Fitting a helical minibinder to the copper chaperone PCu(A)C

A surface that mixes oily side chains with charges and exposed backbone poses a chemical problem: a binder has to cover the oily parts without leaving polar groups cut off from both water and partners. The target here, the copper chaperone PCu(A)C from Actinomycetes (possibly one domain of it), offered such a site, made of a hydrophobic helix, methionine-rich strands and neighboring loops. All structures and binding effects were computed, and none was measured.

Target sequence: MQFRHALIAAAAALSLAACGTASAPAAAPGASSSPRPSGPALSITDPWVKTAAKGMSAAFGTLTNTSGQDITVLSASTPVSPMVELHETVEDGGKSVMRAKDGGFVVPAGGTLELKPGGNHIMLMGLKEPVLPGAEVSFSLALAGGGTMEFTAVGKDFAGANETYQPGHGG

Starting binder, 75 residues with three helices: QHIPTAPEAYDMVIRLLRSAARETDDEFLRDYFRRMARRAAAGKRAGRSTAALLRLIQMVIDNLESYVDVNPAAQ

Co-folded model of the target and the binder:
Amino acid sequence: MQFRHALIAAAAALSLAACGTASAPAAAPGASSSPRPSGPALSITDPWVKTAAKGMSAAFGTLTNTSGQDITVLSASTPVSPMVELHETVEDGGKSVMRAKDGGFVVPAGGTLELKPGGNHIMLMGLKEPVLPGAEVSFSLALAGGGTMEFTAVGKDFAGANETYQPGHGG
Amino acid sequence: QHIPTAPEAYDMVIRLLRSAARETDDEFLRDYFRRMARRAAAGKRAGRSTAALLRLIQMVIDNLESYVDVNPAAQ
């Protein structure tokens, strides 16, 4: 389906009425350079965010729960995107289906939950600025029971699912 | 060629987004198009400009173009 072409045509028609709009670039400082979560029950290992010029991206890493009870991540937020969702991607007969993860991410007691391309991930939509290689992007996870967990992910070009050949290659 | 007024432009975009939601079998895209149609409808009710509508359209285009990079089944 080529819905994108219809939207582009609509934008072109409106451009005659809305000339002169300029976006100023903005530096987005304030990310902690090296999160060291020790002591808290939930932490994340190797957090990274896929580089993207615009639109959608995704954040990944391995969540670890050192407590004796399940921890549920209800939502995520980041200053670089106005719309962030917790998603799963499941493979069914060579067909990937992406959807919101009802109930959020459950990290089992004493266990882990992997966030990876082609699986569970944190989806960013409507990026306010590009995610460049090496960029530090701050996230906050809202937990069931009222707590939060903050971390900084690093922008990486590496995204196994969107290289030139994606089927049959893992993340 | 007719240049639409702001309300007419909003109605065109709302109609396109609702149509896209009906045509897709992708659950994520269906929900996304419905949400964007509601955002456009709210902008129309608030009397927002055509410049604001163009920013909404650009966001939708950007998200659709990048969707294939995060969802292999979309290719």
């Amino acid at each position: 389906m080529q819905f994108r072409h219809a939207l582009i045509a609509a934008a072109a028609a409106l451009s005659l009425a809305a000339c002169g709009t300029a976006s100023a670039p903005a530096a987005a400082p304030g990310a902690s350079s090296s999160p060291r979560p020790s002591g808290p029950a939930l932490s994340i290992t190797d957090p990274w965010v896929k580089t993207a010029a615009k639109g959608m991206s995704a954040a990944f890493g391995t969540l670890t729960n050192t407590s004796g009870q399940d921890i549920t991540v209800l939502s995520a937020s980041t200053p670089v995107s106005p719309m962030v969702e917790l998603h799963e991607t499941v493979e069914d007969g060579g067909k990937s289906v992406m959807r919101a993860k009802d109930g959020g991410f459950v990290v089992p007691a004493g266990g882990t939950l992997e966030l990876k391309p082609g699986g569970n991930h944190i989806m960013l939509m409507g990026l306010k600025e590009p995610v460049l290689p090496g960029a530090e992007v701050s996230f906050s996870l809202a937990l069931a029971g009222g707590g939060t967990m903050e971390f900084t992910a690093v922008g990486k070009d590496f995204a196994g699912a969107n290289e030139t050949y994606q089927p049959g290659h893992g993340g | 060629q007719h240049i639409p007024t702001a309300p007419e432009a909003y109605d065109m975009v709302i109609r396109l987004l609702r149509s896209a939601a009906r045509e897709t079998d992708d659950e994520f895209l269906r929900d996304y198009f419905r949400r964007m149609a509601r955002r456009a409808a709210a902008g129309k009710r608030a009397g927002r400009s055509t410049a604001a509508l163009l920013r909404l359209i650009q966001m939708v285009i950007d998200n659709l173009e990048s969707y294939v990079d995060v969802n292999p089944a979309a290719q």

A script chose the substitutions. Each mutant was built on the best design so far, the incumbent, and compared with it.

The first mutant, R35K, changed an arginine in the binder's second helix that formed a salt bridge with target E85. It was expected to surpass the start in binding and became the incumbent. Lysine kept the bridge and also lay against target M83, so the gain may have come from added nonpolar contact at no cost in charge.

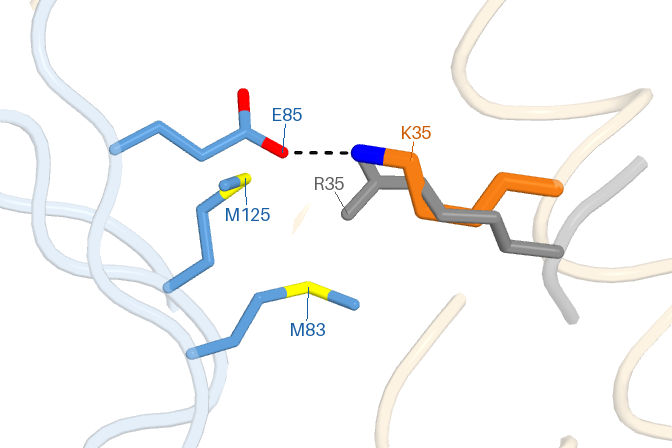
R35K near target M83, E85 and M125, with the old side chain gray, the new one orange and target residues blue. These views use one predicted model apiece and draw its polar contacts as dashes; the discussion ignores those that don't recur across predictions.

S66T altered a serine in the third helix that touched target G55 and hydrogen-bonded to the backbone of target M56. The predicted effect on binding was favorable, and the substitution was kept. Threonine preserved both interactions and reached target K54, probably because it adds a methyl group while retaining the hydroxyl.

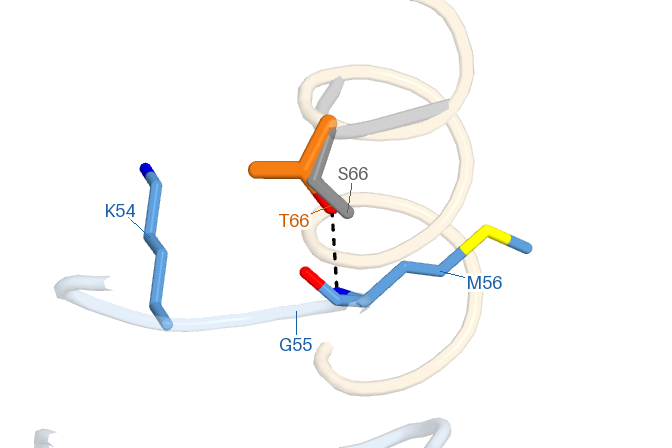
S66T with target K54, G55 and M56, the old binder overlaid on the new pose.

K35I replaced the lysine that met target M83 and paired with E85. It greatly weakened predicted binding and was dropped. No reliable bound arrangement emerged. Arginine and lysine can both offer a positive charge to the glutamate, which suggests what the short, neutral isoleucine lacked.

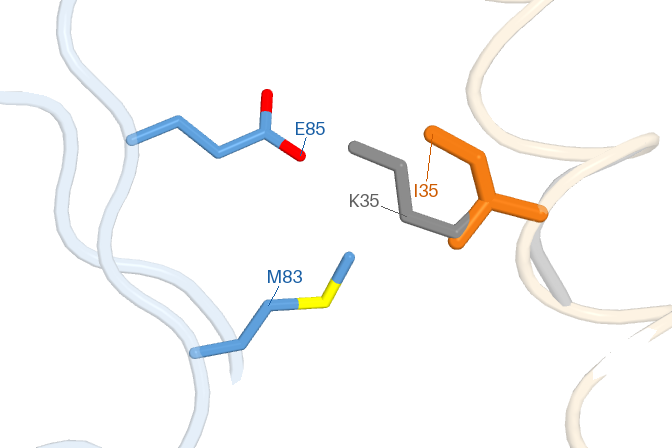
K35I overlaid on the earlier pose, with target M83 and E85.

N63I changed a third-helix asparagine that rested on target M56 and M125 and hydrogen-bonded to the backbone of G126. Modelled binding was far worse, so the incumbent stayed. Isoleucine touched target G55 and M56 but could not make the hydrogen bond, a likely cause. The binder also shifted: its D69 gained a salt bridge to target K50, while its Y32 and K35 lost methionine contacts.

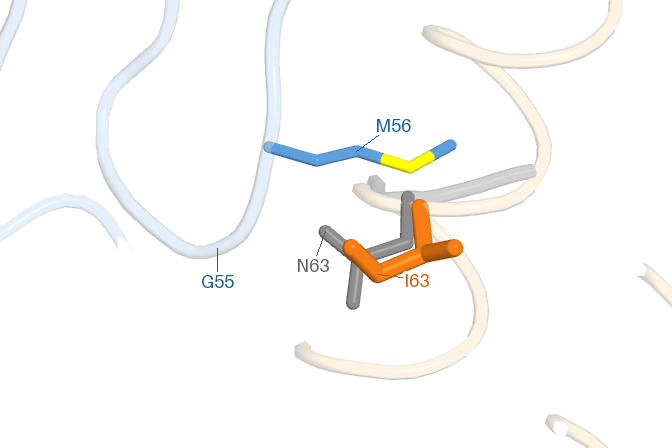
N63I with target G55 and M56, the old binder overlaid on the new pose.

T66I replaced the threonine that touched target K54 and G55 and bonded to the M56 backbone. This mutant was expected to fall far short of the incumbent and was discarded. It could not be placed on the target with confidence. Isoleucine branches like threonine, so the hydroxyl shared by serine and threonine was probably the missing feature.

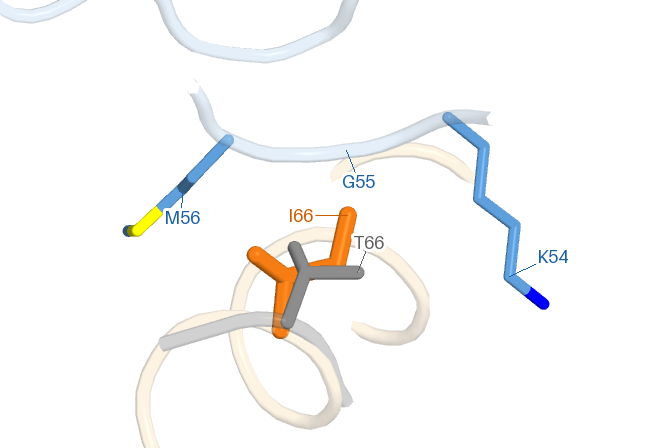
T66I overlaid on the earlier pose, with target K54, G55 and M56.

F28R swapped out a second-helix phenylalanine nestled against target M56, H87 and M98. Its computed effect was strongly unfavorable, and phenylalanine stayed. There was no dependable complex to inspect, but a charged arginine would plausibly be costly to bury where an aromatic ring had met methionines.

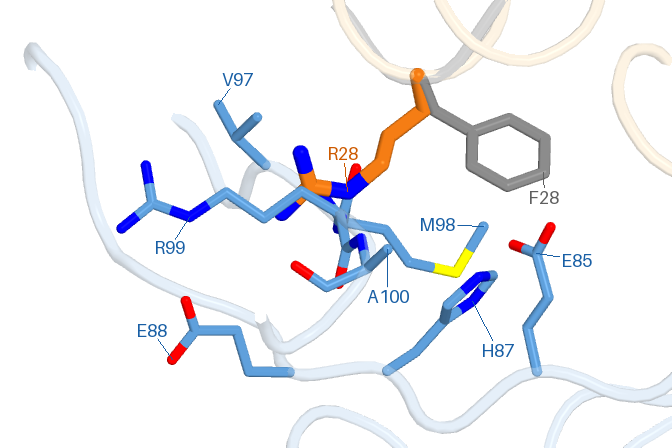
F28R overlaid on the earlier pose, with target residues including E85, H87 and M98.

D62E+D69M changed two third-helix aspartates: D62 formed a salt bridge with target K54, and D69 grazed target K50. The pair sharply weakened predicted binding and was rejected. The binder's position became uncertain. A longer acid at 62 or a lost charge at 69 could have been responsible, but the two effects could not be separated.

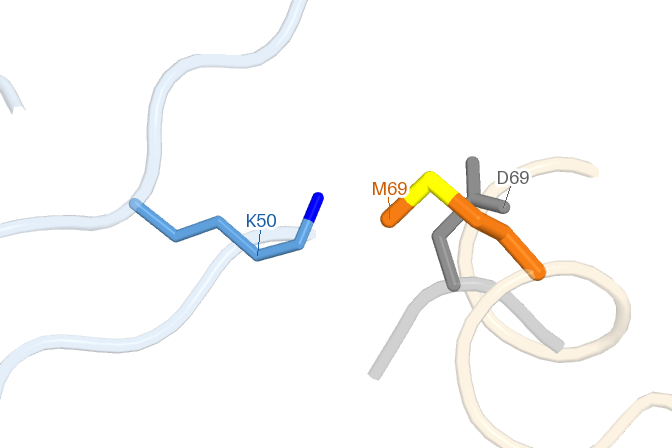
D69M overlaid on the earlier pose, with target K50.

I57K+A73L altered a third-helix isoleucine lying on target A11 and a loop alanine that brushed target S96. Predicted binding was worse, and neither substitution was kept. The binder moved, with leucine settling against S96 and lysine finding no consistent partner. Losing nonpolar contact with the target helix may have hurt, though neither change was tested alone.

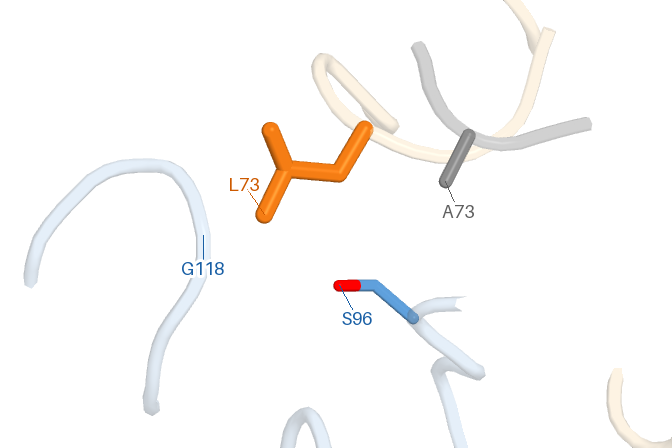
A73L with target S96 and G118.

A20F+V68P changed a first-helix alanine touching target F3 and a third-helix valine with no lasting target contact. The mutant was expected to bind better than the incumbent, and both substitutions were carried forward. The new ring spanned target F3, A6 and L7, and binder T24 also met F3, while proline made no stable contact. Fuller coverage of the hydrophobic helix is a plausible explanation, but proline could have contributed by reshaping the backbone.

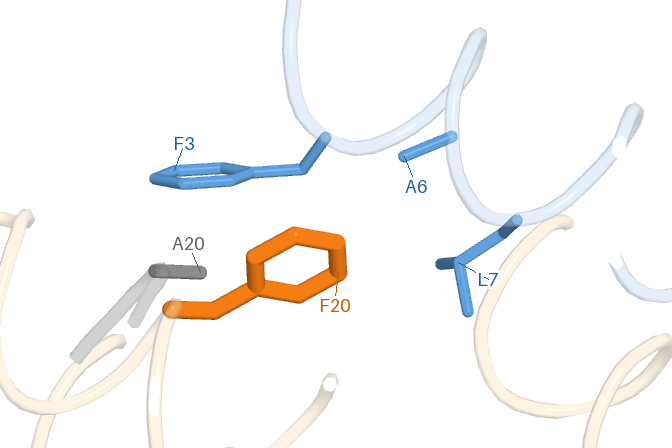
A20F with target F3, A6 and L7.

D69W replaced the aspartate that lightly touched target K50 and G160. The predicted effect was strongly unfavorable, so aspartate remained. Tryptophan only skimmed K50, binder A73 lost target S96, and binder N63 gained a hydrogen bond to the target M56 backbone. These small changes did not explain so large a drop.

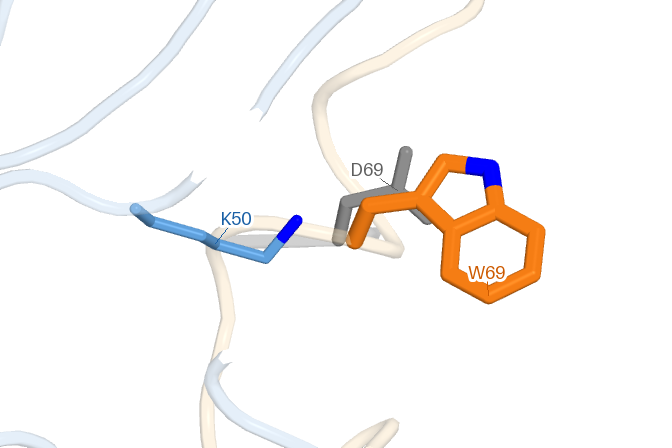
D69W with target K50.

V70A trimmed a third-helix valine seated against target M56, S57 and M123. It greatly weakened modelled binding and was set aside. Alanine held none of those contacts, presumably because a single methyl group could not reach the patch.

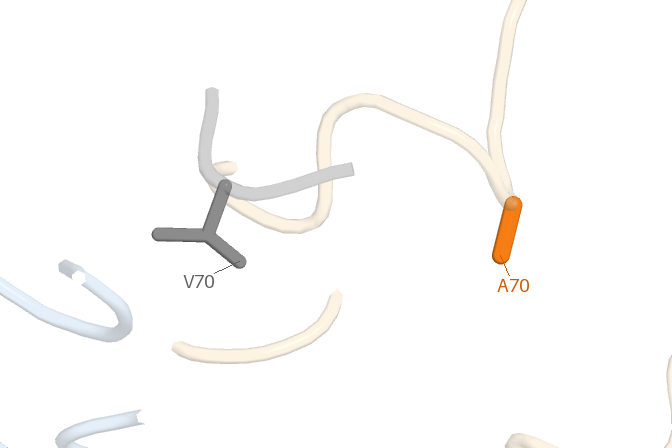
V70A, the old binder overlaid on the new pose, with no target residue near enough to draw.

N63T changed the asparagine that contacted target G55, M56 and M125 and bonded to the G126 backbone. Computed binding was far worse, and the incumbent stood. Of those partners threonine kept only M56, although binder L64 gained contact with target F3. Like isoleucine, it branches close to the backbone, and its hydroxyl probably lacked the reach to preserve the hydrogen bond.

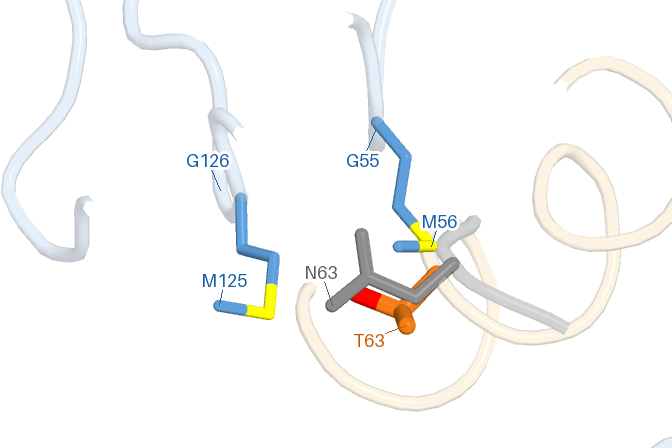
N63T with target G55, M56, M125 and G126.

M36H+L64R replaced a second-helix methionine resting on target M83 and a third-helix leucine at the fringe of target F3 and L7. The mutant was expected to bind far less well than the incumbent and was dropped. No trustworthy bound structure resulted. Both changes put polar groups in oily surroundings, and either might have disturbed the interface or the binder's own fold.

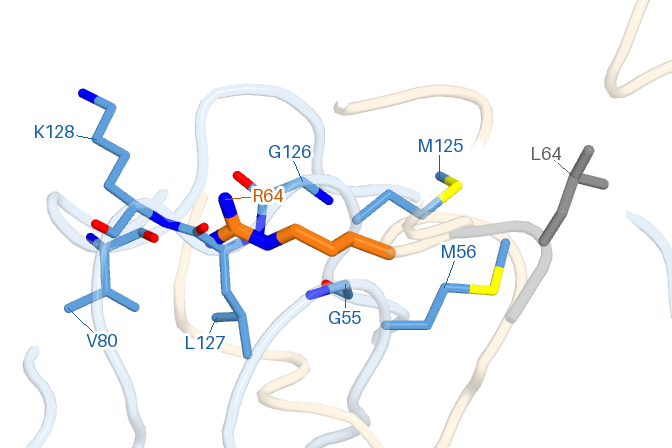
L64R overlaid on the earlier pose, with target residues including M56, M125 and G126.

L54Q changed a third-helix leucine lying against target A11 and L14. Its predicted effect on binding was roughly neutral, and leucine was retained. Glutamine still touched L14 and hydrogen-bonded to target S15 and the A11 backbone, while binder A9 and A73 lost their contacts with target L14 and S96. The new bonds may only have offset the lost packing and the cost of stripping water from an amide.

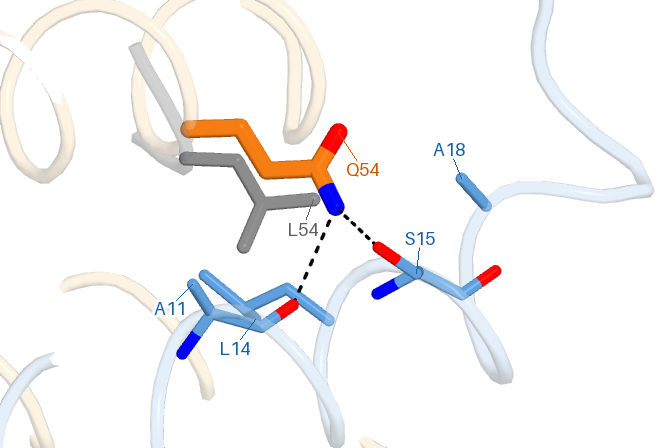
L54Q with target A11, L14, S15 and A18.

N63D put an acid in place of the asparagine beside target G55, M56, M125 and G126. It improved predicted binding and became the incumbent. Aspartate, nearly identical in shape, kept all those contacts, including the G126 backbone hydrogen bond that isoleucine and threonine had lost. Binder Y32 also gained contact with target M56. A carboxylate may accept that hydrogen bond more strongly, though the contacts alone did not establish this.

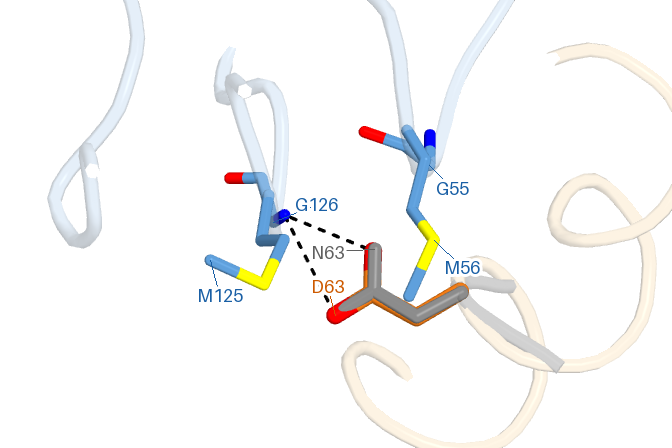
N63D with target G55, M56, M125 and G126.

The best design overall was R35K+S66T+A20F+V68P+N63D, which had a confidently modelled interface and was predicted to bind far better than the start.

Final sequence: QHIPTAPEAYDMVIRLLRSFARETDDEFLRDYFRKMARRAAAGKRAGRSTAALLRLIQMVIDDLETYPDVNPAAQ

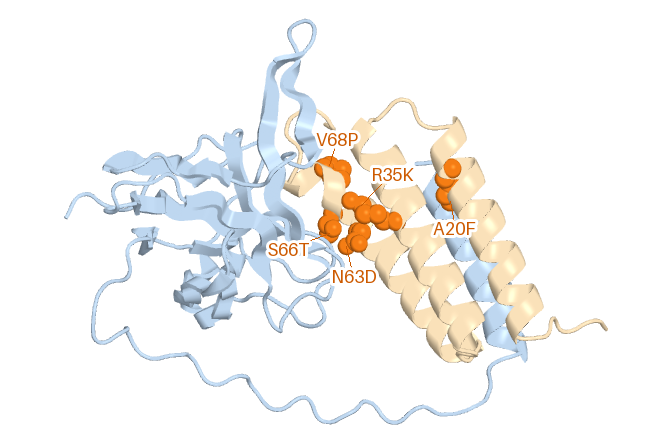
The final complex, with the target pale blue, the binder pale orange and side chains that differ from the start as orange spheres.

The predictions favored a broad nonpolar face with a few precisely placed polar groups. On the methionine-rich surface, that meant an aromatic ring at binder position 28 and valine's bulk at 70, with binder Y32, M36 and Y67 adding contact. Along the target helix, the best design used hydrophobic side chains at binder positions 20, 57, 60 and 61, though F20 was tested only alongside P68. Position 54 accepted either leucine or glutamine.

The favored polar groups were a positive charge at binder position 35, preferably lysine, for target E85; aspartate ahead of asparagine at 63 for the target G126 backbone; and a hydroxyl at 66, preferably threonine's, for the target M56 backbone. The predictions argued against isoleucine at those three positions, threonine at 63, arginine at 28, tryptophan at 69 and alanine at 70. Less directly, the double mutants supported keeping the aspartates at 62 and 69 and keeping new charges off the oily face.